# Fitting a nanobody to a helix and its neighbouring loops

The surface this nanobody covers has two parts: a helical stretch, where small hydrophobic side chains sit among basic and polar ones, and adjoining loops that carry acidic groups. It belongs to a pentapeptide repeat protein from Nitrospirota, and the sequence shown may be one domain of that protein.

Target: MENTKPPAIGLRISNDPMYRLLREGCIKEFNVKRAGGEAVDLTRCDLRGLDLRGLETDGLDFSECYFRQADLRGIDFRNAKLEGASINAAKISGAYFPIELSASEIELSLLHGTRMRYQPKP

Starting nanobody: QVQLQESGGGLVQAGGSLRLSCAASGNIDISYAMGWYRQAPGKEREFVAAILSDGELIYADSVKGRFTISRDNAKNTVYLQMNSLKPEDTAVYYCASVFRGYWGQGTQVTVSS

The two are predicted to dock like this:
């Protein structure tokens, strides 16, 4: 019996050991390895239902990630990339979002699962 | 201009101690993850120690028990206390904002036998 829905169209299947640490809930080990210099590409990854609290996000690229029902409480995403990510039904109290994302984009994604768009520059 | 300035390097005999300081200027918020890296001649830069945003301390295995990272938010300064120094610790030591890509200029630490 699967605990998550199938990946959405456009998500990639990643064999990256760093991504696997997130899937396994090993957030502290992920942070340690990043500080030690391990590179990771999280773009277009399935992060649905994961408890990501405590994640160090600065410099990470979560573009087009799927965060449905993830626990994101208290996470500071201001220096991460989130363009195209979806956060439907995620827990976000205390989280910070990149300044490029309007409150409306975040709310629409939270309630309806839309992919969040960065504000266009004039 | 964003700047990290290391100090406290120098020449010390094996078994000795040094305390490195990293003063952050301007817009650098040291409550985010801060760390120390080092580069010996002919080698790639390697991780030494970090203090994460939640206060968690991380050390490379080669320095555990000998080095202690700390920070003083009032002085906007990060420290590396280095005890029981070995010749293998000889390197240029860099302070960094671990995930934000700000680096200091480095301070030389030389440990003589």

Every structure here is modelled, and every verdict on binding is a prediction drawn from those models, not a measurement. Numbering runs sequentially along each chain, without an antibody scheme.

In the starting model, the binder's framework Y37 hydrogen-bonds to the backbone of target A35, while framework F47 rests against A35 and G36. In CDR1, Y32 hydrogen-bonds to target R78. In CDR2, S53 hydrogen-bonds to target E56, D54 lies near that same acid, and I58 touches target V32. In CDR3, V98 meets target A35, F99 spans helix and loop, and R100 forms a salt bridge with target D58. This design is the first running best.

## The acidic loops and the edge of the helix

Q: Trial 1 makes Y32E+A33R in CDR1. What does a pair of opposite charges do here?

A: It is predicted to be severely damaging. Binder Y32 had a hydrogen bond to target R78, and A33 only grazed target E56. The variant cannot be placed reliably, so its contacts are unknown. Glutamate may be repelled by the acidic loops, or arginine may need more room than alanine leaves.

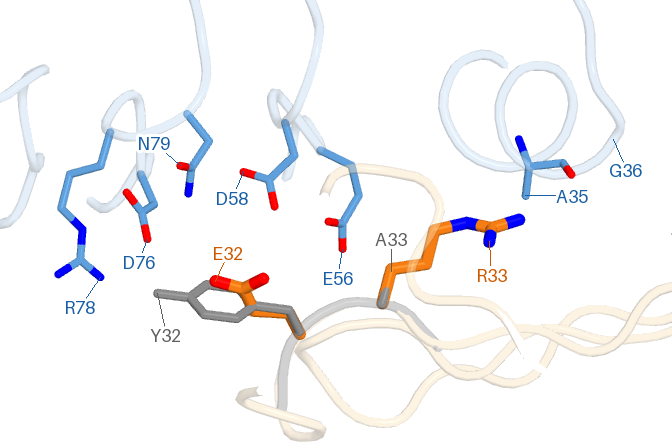
Y32E+A33R laid onto the earlier pose, with old side chains gray, new ones orange, and target residues including E56, D58, D76 and R78 blue. The close-ups each come from a single predicted structure, whose polar contacts are dashed; a bond that most other predictions lack is treated as absent in the text.

Q: How does I58V+R100N, in CDR2 and CDR3, fare in trial 2?

A: The predicted effect is negative. Valine trims the side chain that touched target V32, and asparagine removes the charge that paired with target D58. Either loss could matter, and no dependable model of the complex separates them.

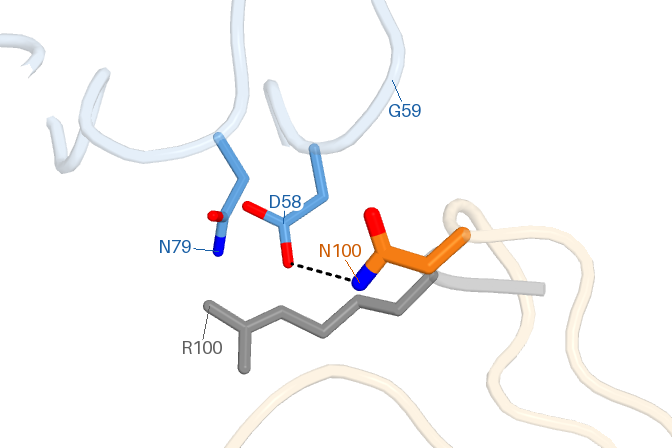
R100N beside target D58, G59 and N79.

Q: Trial 3 combines Y32K+E56D, in CDR1 and CDR2. What follows?

A: The pair is predicted to be advantageous, and both mutations enter the running best. Binder K32 trades tyrosine's hydrogen bond to target R78 for salt bridges with target D58 and D76. Binder D56 forms a salt bridge with target K28, which the longer glutamate scarcely touched. Binder R100 loses its salt bridge with target D58, though it stays in contact. Better charge matching probably explains the gain, but neither mutation can claim it alone.

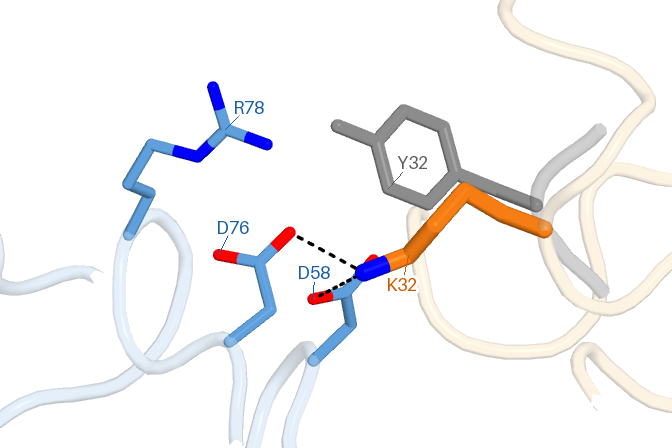
Y32K with target D58, D76 and R78.

## Packing along the helix

Q: Trial 4 keeps two CDR2 positions hydrophobic but changes their shapes. What comes of L52I+I58F?

A: Its predicted effect is strongly negative. Binder L52 lay against target N31 and E56, and I58 against target V32, but the variant finds no convincing placement. Isoleucine branches closer to the backbone than leucine, and phenylalanine adds bulk, so either might disturb the fit.

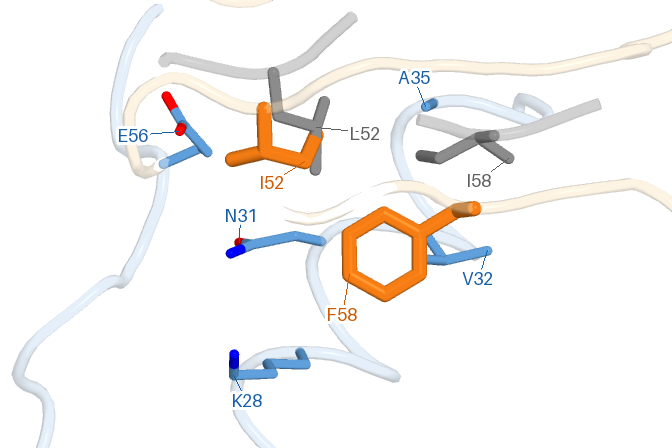
L52I+I58F near target N31, V32 and E56.

Q: And in CDR3, what about F99Y+R100H in trial 5?

A: This is predicted to be very damaging. Binder F99 nestled against target R34, A35, E56 and D58, while R100 lay along target D58 and N79. The new arrangement is uncertain. Tyrosine's hydroxyl may lack room, and histidine cannot match arginine's reach.

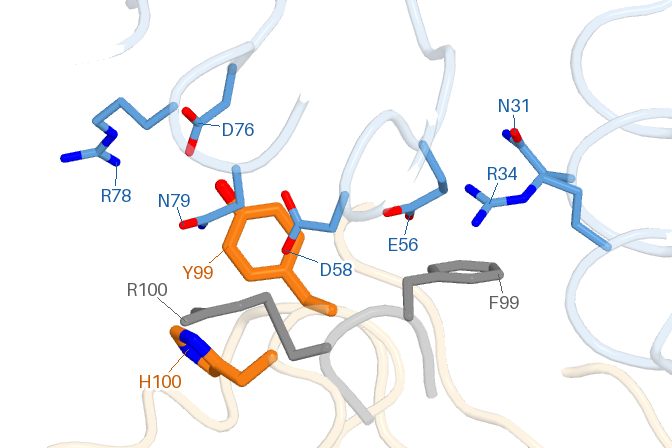
F99Y+R100H laid onto the earlier pose, with target R34, E56, D58 and N79.

Q: Trial 6 makes I58L+F99G. What happens when the ring is removed?

A: The pair is predicted to be tolerated, with about the same result as the running best, which is kept. Binder L58 touches target V32 as isoleucine did. G99 only brushes target R34, D58 and G59, giving up the ring's broad packing. The contacts do not explain why that costs so little.

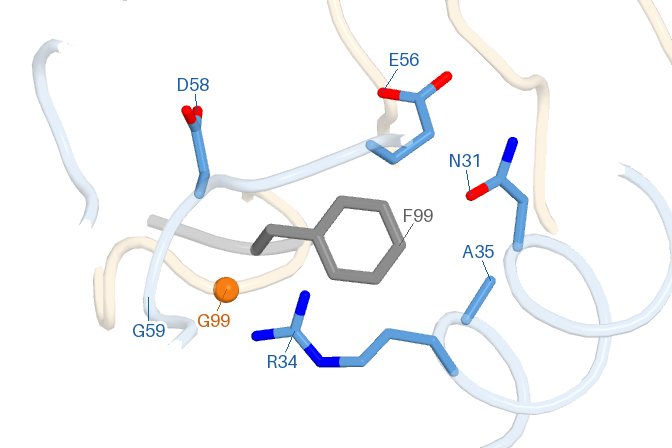
F99G opposite target R34, A35, E56, D58 and G59.

Q: What do larger side chains facing the helix, I58Y+V98I, do in trial 7?

A: The predicted effect is positive, and this becomes the running best. The partners stay the same: binder residue 58 meets target V32, and residue 98 meets target A35. The larger groups may cover these small hydrophobic residues more fully, although their separate contributions are unknown.

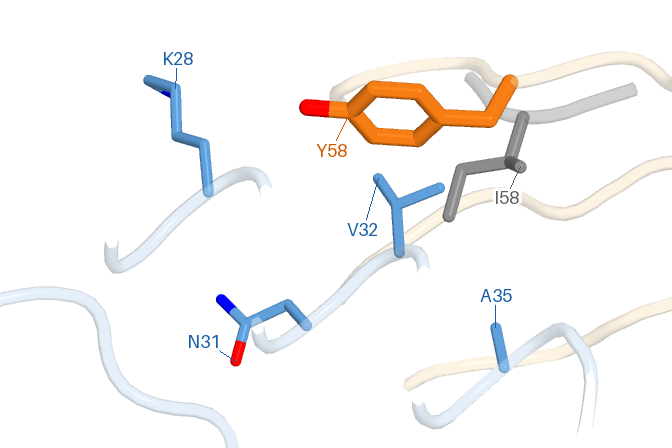
I58Y with target K28, N31, V32 and A35.

Q: Trial 8 changes CDR3 with F99W+R100N. How does it compare?

A: It is predicted to be highly damaging. Binder F99 bridged the target's helix and loop, and R100 touched target D58 and N79. With no trustworthy placement for the variant, crowding by tryptophan's double ring is only a plausible explanation.

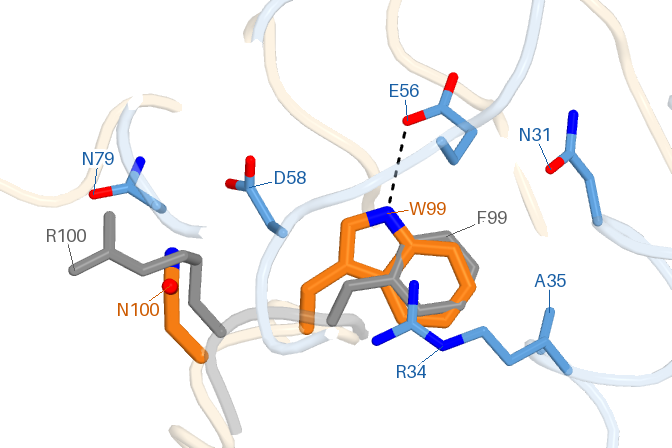
F99W+R100N near target R34, A35, E56, D58 and N79.

Q: Trial 9 makes two chemically conservative mutations, L52I+I98V. What is the verdict?

A: A large negative effect is predicted. Binder L52 was only skimming target N31 and E56, and I98 lay against target A35; the new contacts cannot be assigned. Earlier designs held their position with V98, so suspicion falls more on L52I, which also appears in trial 4.

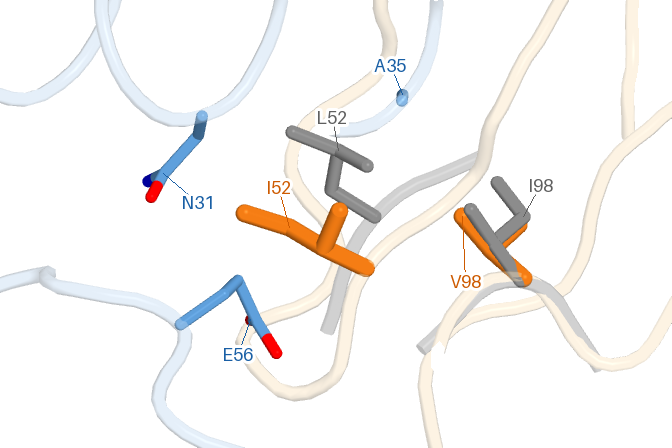
L52I+I98V with target N31, A35 and E56.

## Around target K28 and V32

Q: What happens in trial 10, where D56S+R100D removes an acid from CDR2 and adds one to CDR3?

A: The combination is predicted to be severely damaging, and the model settles on no reliable complex. Serine cannot keep binder D56's salt bridge with target K28. Aspartate at binder position 100 would also put a negative charge near target D58, where arginine used to lie, so both mutations may work against the local charges.

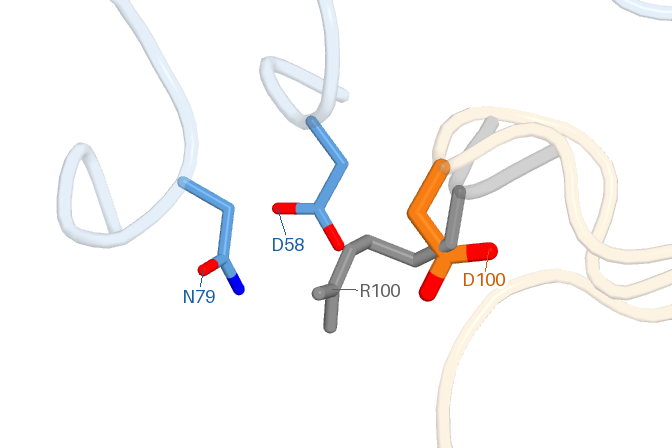
R100D beside target D58 and N79.

Q: Trial 11 lengthens one CDR2 side chain and shortens another. Where does D56E+Y58V land?

A: Its predicted effect is negative. The salt bridge from binder D56 to target K28 gives way to glancing contact with K28 and V32. Binder V58 still meets target V32, but offers less surface than tyrosine. As in trial 3, the acid's length seems to matter, though the lost ring may contribute too.

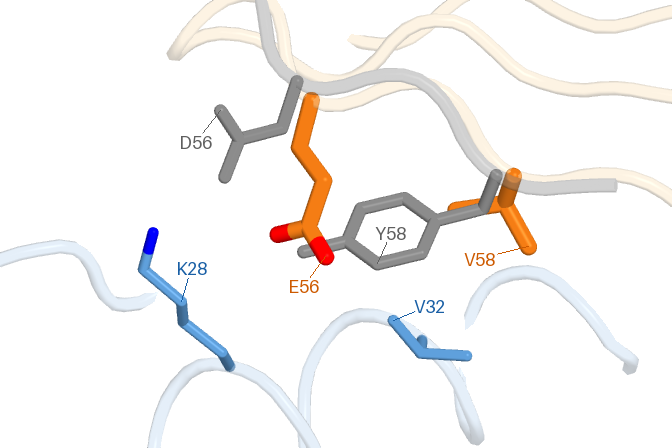
D56E+Y58V with target K28 and V32.

Q: How about L52M+Y58F, in the same loop, for trial 12?

A: These mutations are predicted to be advantageous, and both join the running best. Where leucine only skimmed the target, binder M52 presses against N31, V32 and E56. F58 keeps the contact with target V32, while a salt bridge from binder D54 to target K28 is lost. Flexible, unbranched methionine may follow the surface better, but removal of the hydroxyl could also help. Since F58 is acceptable here, L52I looks the likelier problem in trial 4.

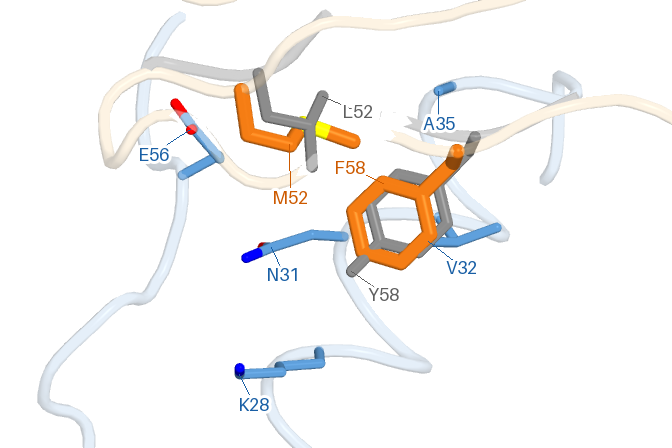
L52M+Y58F near target K28, N31, V32 and E56.

## Around target E56 and D58

Q: Trial 13 removes a hydroxyl in CDR2 and adds one in CDR3. What does S53G+F99Y do?

A: The predicted effect is strongly negative. Binder S53 held target E56 through side-chain and backbone hydrogen bonds, and F99 lay against the same acid. No clear binding position emerges for the variant. Glycine cannot make the side-chain bond and may loosen CDR2, while tyrosine may again be crowded.

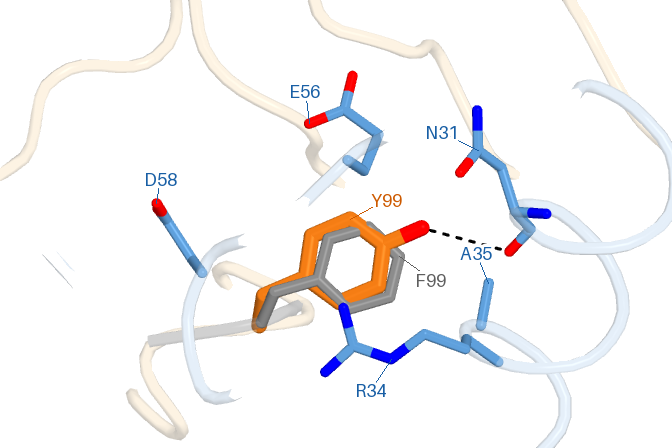
F99Y with target R34, A35, E56 and D58.

Q: What if CDR3 shrinks at one position and grows at the next, as with I98V+F99W in trial 14?

A: That is predicted to be very damaging. Binder I98 and F99 both covered target A35, and their replacements cannot be located with confidence. If tryptophan is too bulky, a smaller neighbour apparently does not make enough room.

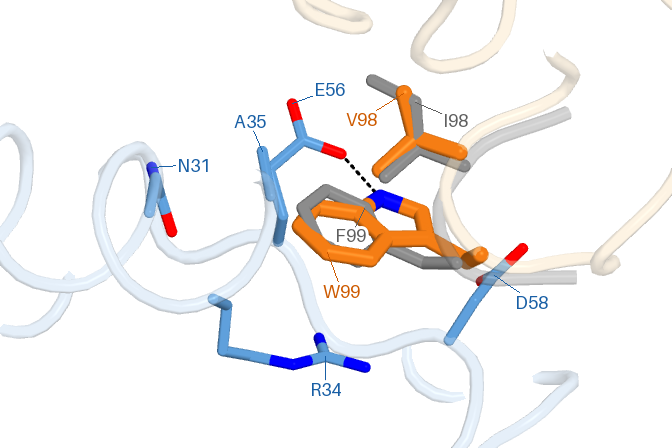
I98V+F99W opposite target R34, A35, E56 and D58.

Q: Trial 15 replaces charged residues in CDR2 and CDR3. What is the result of D54H+R100N?

A: The change is predicted to be tolerated, with no clear gain or loss, and is not carried forward. Binder D54 hardly reached target E56, whereas H54 rests on target G54. N100 hydrogen-bonds to target D58 in place of arginine's packing on D58 and N79, and binder M52 loses its packing on target V32. Arginine thus seems replaceable here, which shifts suspicion toward I58V in trial 2 and F99W in trial 8.

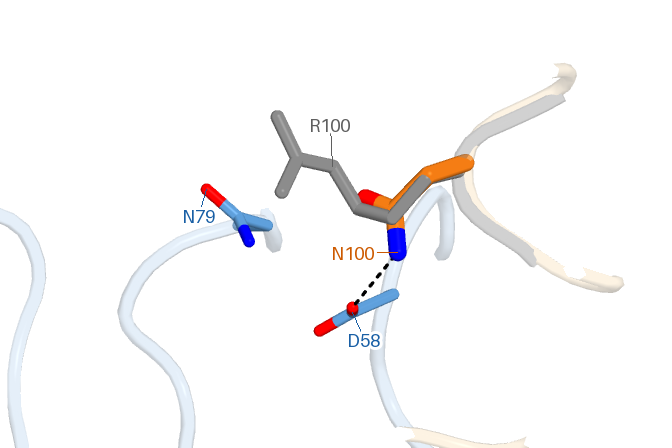
R100N with target D58 and N79.

Q: In trial 16, K32S+M52L alters CDR1 and CDR2. How does the design respond?

A: The prediction is a large negative effect. Binder K32's salt bridges with target D58 and D76 vanish, leaving serine in faint contact with D58. L52 touches target N31 and E56 but misses V32. Binder R100 regains its salt bridge with target D58 and leaves N79, while binder D54 comes close to the like charge of target E56. The restored bridge apparently cannot make up for these changes.

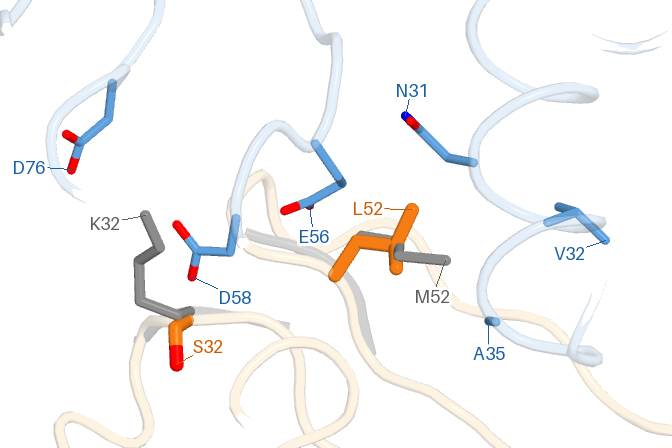
K32S+M52L near target N31, V32, E56, D58 and D76.

Q: What should we expect from A33Y+R100T, in CDR1 and CDR3, in trial 17?

A: It is predicted to be highly damaging. Binder A33 sat at the fringe of target E56, and R100 along target D58 and N79; the variant has no credible placement. Together with trial 1, this suggests little room at binder position 33, though neither trial changes it alone.

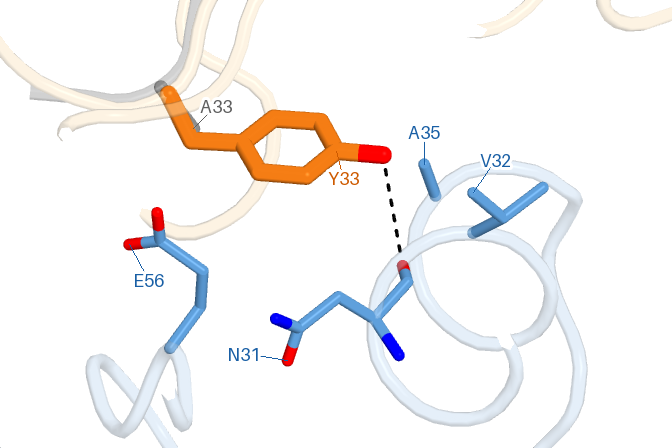
A33Y with target N31, V32, A35 and E56.

## The interface as a whole

The best design overall comes from trial 12 and carries Y32K+L52M+E56D+I58F+V98I. It is predicted to bind far better than the starting nanobody, and its interface is modelled with moderate confidence.

Final nanobody: QVQLQESGGGLVQAGGSLRLSCAASGNIDISKAMGWYRQAPGKEREFVAAIMSDGDLFYADSVKGRFTISRDNAKNTVYLQMNSLKPEDTAVYYCASIFRGYWGQGTQVTVSS

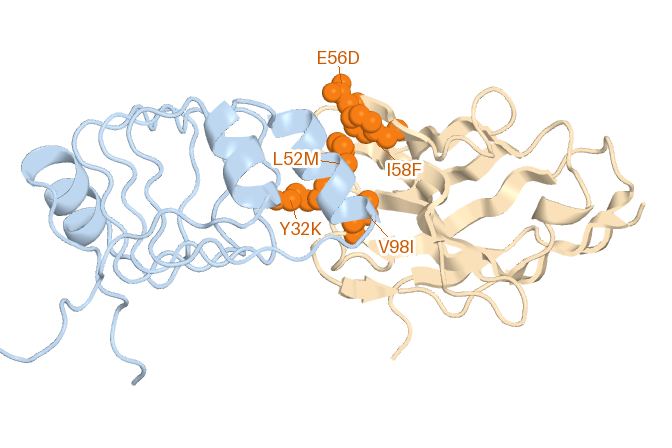
The final complex, with the target pale blue, the binder pale orange, and side chains that differ from the start shown as orange spheres.

The predictions favor hydrophobic packing on the helix, flanked by matched charges. The charges are a lysine at binder position 32, facing target D58 and D76, and a short acid, aspartate, at position 56, facing target K28. The packing comes from flexible methionine at 52 against target N31, V32 and E56, an aromatic ring at 58 over V32, and isoleucine at 98 over A35. Binder Y37 and S53 supply hydrogen bonds to the target's A35 backbone and to E56, respectively.

Binder F99 and R100 complete the interface, although glycine at 99 and asparagine at 100 are each tolerated in one pairing. The predictions disfavor rings larger than phenylalanine at 99, bulky residues at 33, isoleucine at 52, valine at 58, and acids at 32 or 100, which face the target's acidic loops. Because every trial changes two residues, each of these preferences remains an inference from paired mutations.